# Designing a minibinder for mouse heme-binding protein 1

The starting design is a 64-residue, three-helix minibinder that lays its third helix against mouse heme-binding protein 1.

Target: MLGMIRNSLFGSVETWPWQVLSTGGKEDVSYEERACEGGKFATVEVTDKPVDEALREAMPKIMKYVGGTNDKGVGMGMTVPVSFALFPNEDGSLQKKLKVWFRIPNQFQGSPPAPSDESVKIEEREGITVYSTQFGGYAKEADYVAHATQLRTTLEGTPATYQGDVYYCAGYDPPMKPYGRRNEVWLVKA

Starting binder: QHPMEAEFDEAIEEAEGDKEKMIAVAERFLDRLQEEDANGSLGFFEFFNLYAYFYLILMAIKRQ

Binder Phe44, Phe45 and Phe48 meet a largely hydrophobic cleft between the target's helices and strands. Further along, binder Tyr53, Leu56 and Ile57 rest against the target's N-terminal helix. All structures and changes in binding described here are computed, not measured.

Each candidate makes substitutions in the working design, the best binder so far.

## The cleft and its edges

What follows from tyrosine in place of Gln1 and isoleucine in place of Phe44?

Prediction: The candidate ranks far worse than the start. Ile44 keeps a backbone hydrogen bond to target Ala139 but loses target Val51 and Glu141, while Tyr1 gains a backbone bond to target Pro178. Poorer filling of the cleft may contribute, though neither substitution is tested alone.

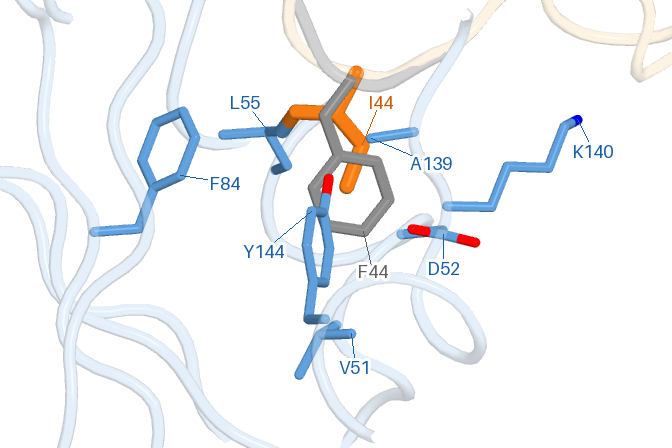
Isoleucine (orange) in place of Phe44 (gray), with target residues in blue, including Val51, Leu55, Phe84 and Tyr144. Here and below, any dashes link polar atoms that lie close in one sampled model; the discussion ignores those that don't recur across predictions.

What about tryptophan in place of Asp9 and phenylalanine in place of Gln64?

Prediction: The pair is computed to be strongly unfavorable. Asp9 ordinarily forms a salt bridge with target Arg6, and Gln64 touches target Met1. Tryptophan cannot replace that charge pairing, but the new binder cannot be placed reliably, leaving the cause uncertain.

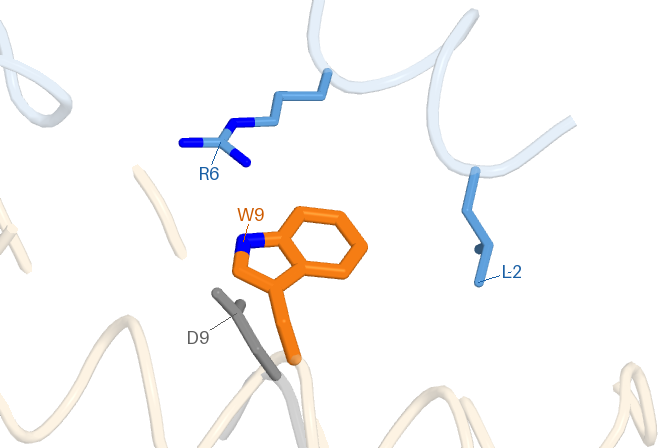
Tryptophan in place of Asp9, with target Leu2 and Arg6.

How does the binder fare with isoleucine in place of Glu46 and methionine in place of Arg63?

Prediction: It underperforms badly in silico. In the working design, Glu46 lies against target Tyr138 and Arg63 hydrogen-bonds to the backbone of target Gly67. The candidate's position is too uncertain to show what replaces these contacts.

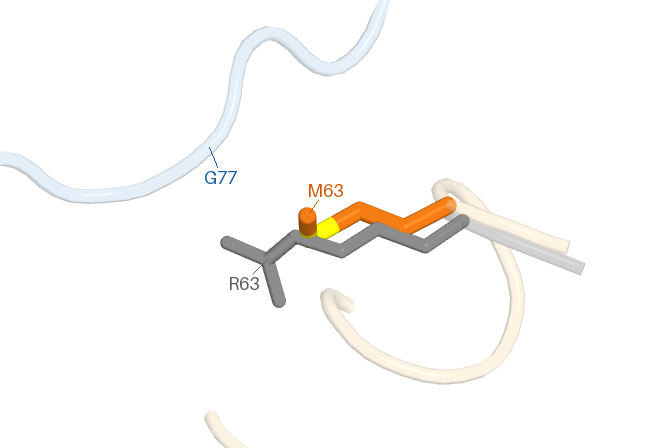
Methionine in place of Arg63 near target Gly77, with the old binder overlaid on the new pose.

What comes of serine in place of Asp37, methionine in place of Phe45 and tyrosine in place of Phe47?

Prediction: Together they are slightly favorable in the computation, and all three enter the working design. Position 37 trades its salt bridge with target Arg56 for a backbone hydrogen bond. Tyr47 keeps the ring's packing and bonds to that arginine's backbone. This may offset reduced packing by Met45, which retains only target Gly171.

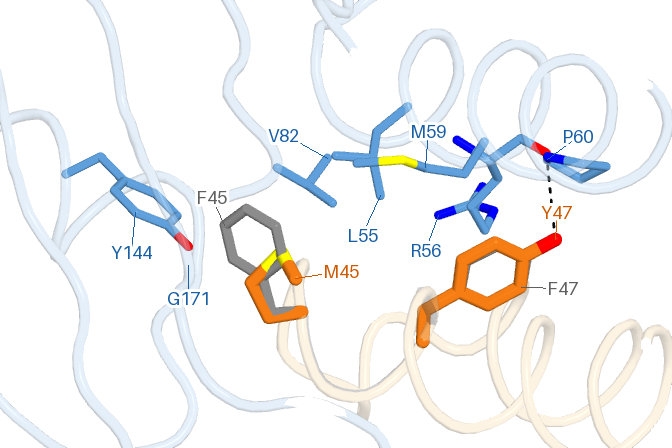
Methionine in place of Phe45 and tyrosine in place of Phe47, with target Arg56, Met59, Pro60 and Gly171.

What happens with glutamine in place of both Glu5 and Glu46, alanine in place of Ser37 and lysine in place of binder Met59?

Prediction: The set is predicted to be harmless but no better, and is not kept. Ala37 and Gln46 preserve contacts with target Arg56 and Tyr138, and binder position 59 still only grazes the target. Gln5 loses a hydrogen bond to target Met176.

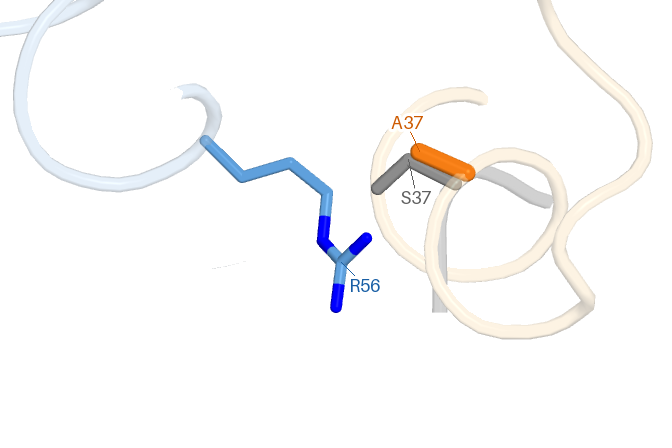
Alanine in place of Ser37, beside target Arg56.

## The cleft floor and neighboring loops

What is the effect of leucine in place of Phe44, phenylalanine in place of Asn49, glutamate in place of Tyr55 and glutamine in place of binder Met59?

Prediction: This candidate ranks better and becomes the working design. Position 49 gives up a hydrogen bond to the backbone of target Asp173, but its new ring reaches target Met78, Val80, Val82, Gly171 and Pro174. Burying that largely nonpolar surface plausibly helps, although four substitutions share the result. Leu44 stays in the cleft, Glu55 keeps contact with target Met63 and Lys64, and Gln59 bonds to the backbone of target Gly68.

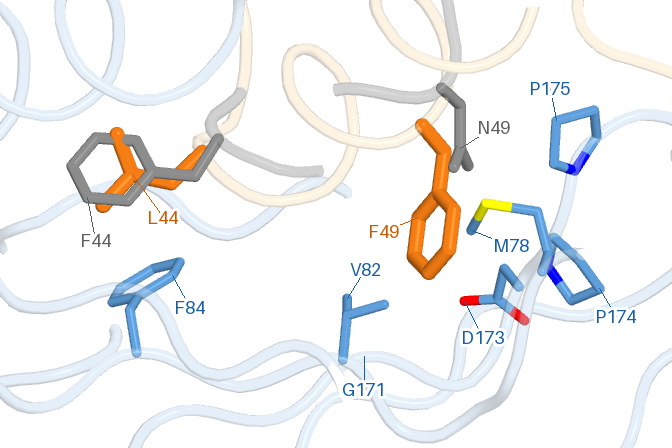
Leucine in place of Phe44 and phenylalanine in place of Asn49, with target Met78, Val82, Phe84 and Pro174.

What about glutamine in place of Glu5, aspartate in place of Leu44, phenylalanine in place of Met45 and asparagine in place of Phe49?

Prediction: The combination underperforms slightly in silico. Asn49 surrenders most of the ring's packing, and Asp44 loses target Phe84. New contacts may soften the cost: Asp44 forms a salt bridge with target Lys140 and a hydrogen bond with target Tyr144, while Phe45 covers more of the strands.

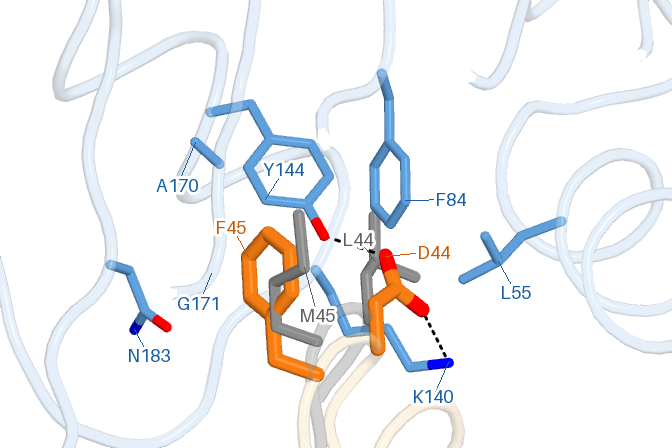
Phenylalanine in place of Met45 and aspartate in place of Leu44, with target Phe84, Lys140, Tyr144 and Asn183.

How does the complex respond to leucine in place of Glu46 and tyrosine in place of Phe49?

Prediction: The pair is predicted to destabilize it greatly. Leu46 still meets target Tyr138, and Tyr49 keeps the ring's contacts while adding hydrogen bonds to the backbone of target Gly171 and Asp173. A few contacts change elsewhere, but none clearly explains so large a drop.

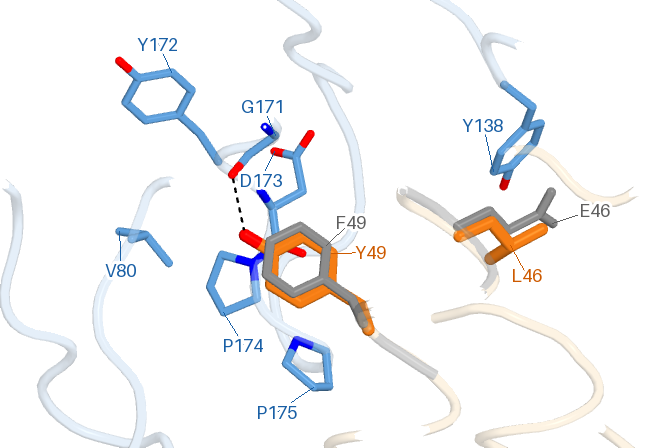
Tyrosine in place of Phe49 and leucine in place of Glu46, with target Tyr138, Gly171 and Asp173.

What results from methionine in place of Glu13, tyrosine in place of Phe49, glutamine in place of Tyr53 and tryptophan in place of Gln59?

Prediction: The candidate ranks far worse. The binder shifts, and Tyr49 leaves the patch around target Val82 for target Phe10 and Tyr179. Gln53 lacks the old ring's contacts with target Phe10, Pro175 and Met176. Disturbing both aromatic sites may be responsible.

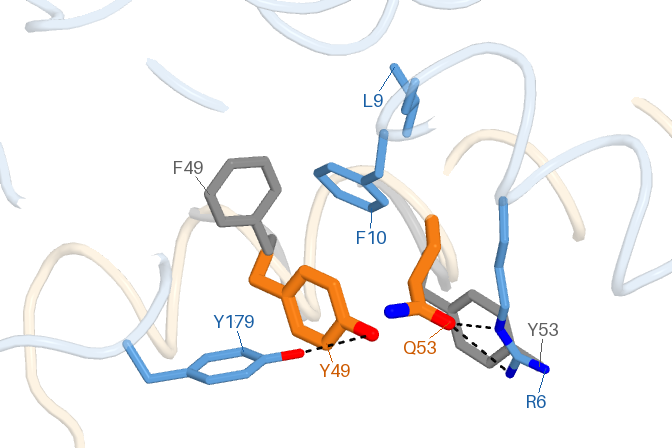
Tyrosine in place of Phe49 and glutamine in place of Tyr53 near target Arg6, Phe10 and Tyr179, with the old binder overlaid on the new pose.

What do asparagine in place of Gln34 and tyrosine in place of Phe48 do?

Prediction: They are predicted to be slightly helpful, and both are carried forward. Tyr48 stays against target Met59, Met63 and Val82, exchanging target Val100 for Met78 and Phe84. Position 34 remains peripheral, so the ring's altered fit is the likelier, though unisolated, cause.

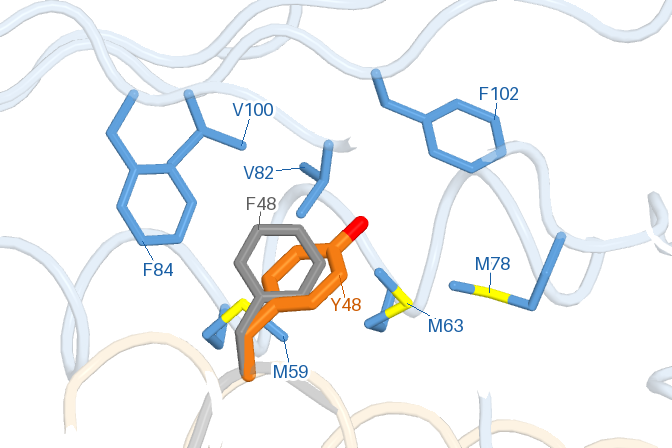
Tyrosine in place of Phe48, among target Met59, Met63, Met78, Val82 and Phe84.

What follows from phenylalanine in place of Leu44, glutamine in place of Glu46, asparagine in place of Phe49 and methionine in place of Gln59?

Prediction: This set is computed to be unfavorable. Binder Phe44 and Met59 broaden their contacts, but Asn49 cannot reach target Met78, Val80 or Val82. The added packing apparently fails to compensate.

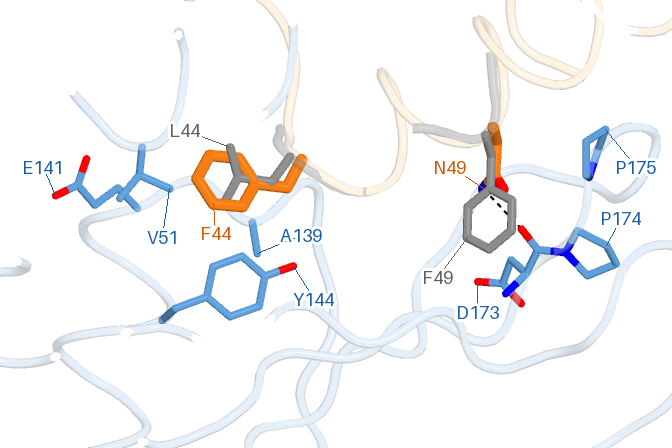
Phenylalanine in place of Leu44 and asparagine in place of Phe49, with target Val51, Tyr144, Asp173 and Pro175.

And with just glutamine in place of Glu46 and asparagine in place of Phe49?

Prediction: The candidate ranks worse. Gln46 maintains contact with target Tyr138, whereas Asn49 trades broad packing for a hydrogen bond to target Asp173. Since Gln46 also appears in the earlier harmless set, suspicion falls on losing the ring.

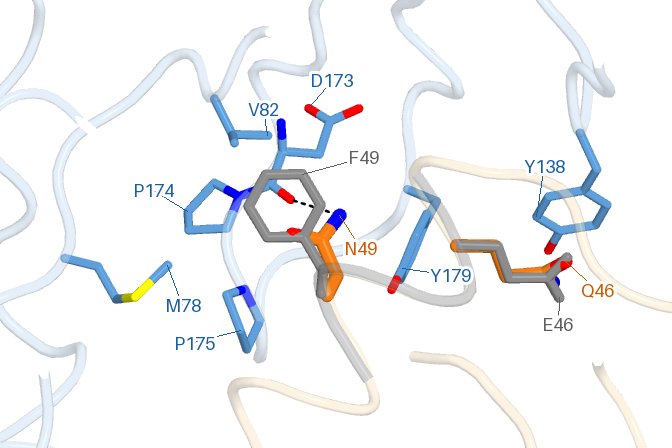
Asparagine in place of Phe49 and glutamine in place of Glu46, with target Met78, Val82, Tyr138 and Asp173.

How about glutamate in place of Ala38, asparagine in place of Phe49 and aspartate in place of Gln59?

Prediction: These are predicted to be harmful together. Glu38 leans on target Arg56, Asp59 stays by target Gly67, and binder Glu55 gains a salt bridge with target Lys64. Asn49 again leaves the nonpolar patch uncovered, which probably outweighs those gains.

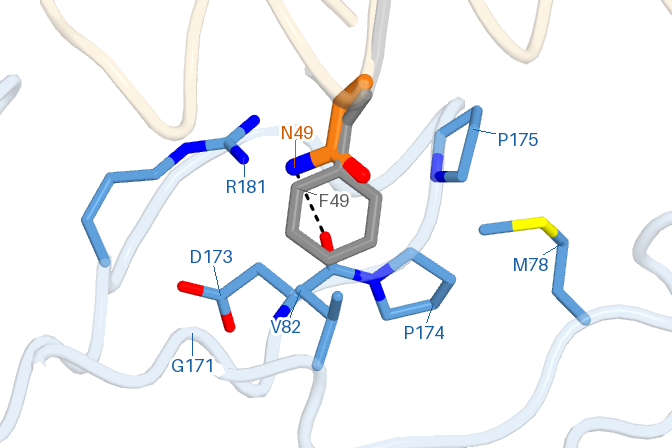
Asparagine in place of Phe49, with target Met78, Val82, Gly171 and Asp173.

## Along the target's helices

What happens with glutamine in place of Ser37 and isoleucine in place of Leu56?

Prediction: The candidate underperforms by a wide margin in silico. The binder shifts, Gln37 loses the hydrogen bonds to target Arg56, and Ile56 loses target Phe10, Met63, Val66 and Met78. Isoleucine branches closer to the backbone than leucine and may fit poorly, but the longer side chain at 37 could also matter.

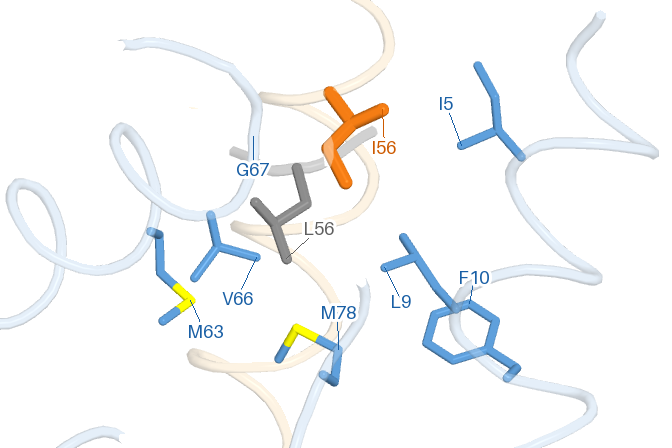
Isoleucine in place of Leu56, with target Ile5, Leu9, Phe10, Met63 and Val66.

## The whole interface

The best design is the candidate that introduces Asn34 and Tyr48. It also carries Ser37, Leu44, Met45, Tyr47, Phe49, Glu55 and Gln59, and far outperforms the start in silico, with a confidently predicted interface.

Final binder: QHPMEAEFDEAIEEAEGDKEKMIAVAERFLDRLNEESANGSLGLMEYYFLYAYFELILQAIKRQ

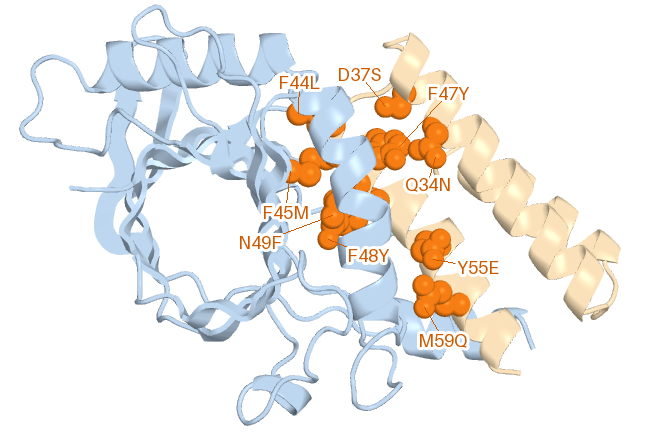
The final complex, with the target pale blue, the binder pale orange and side chains that differ from the start as orange spheres.

The predictions favor a hydrophobic face on the binder's third helix. The best-supported choice is phenylalanine at 49, covering target Met78, Val80 and Val82. Around it they favor binder Leu44 and Met45 in the cleft, aromatic rings at 47, 48 and 53, and leucine at 56, with a small residue at 37 beside target Arg56. All these preferences come from combined substitutions.

They disfavor candidates with asparagine or tyrosine at 49 or isoleucine at 44 or 56, and those putting hydrophobic residues at the charged positions 9, 46 and 63. Extra hydrogen bonds or salt bridges do not reliably improve predicted binding, especially when nonpolar packing is lost.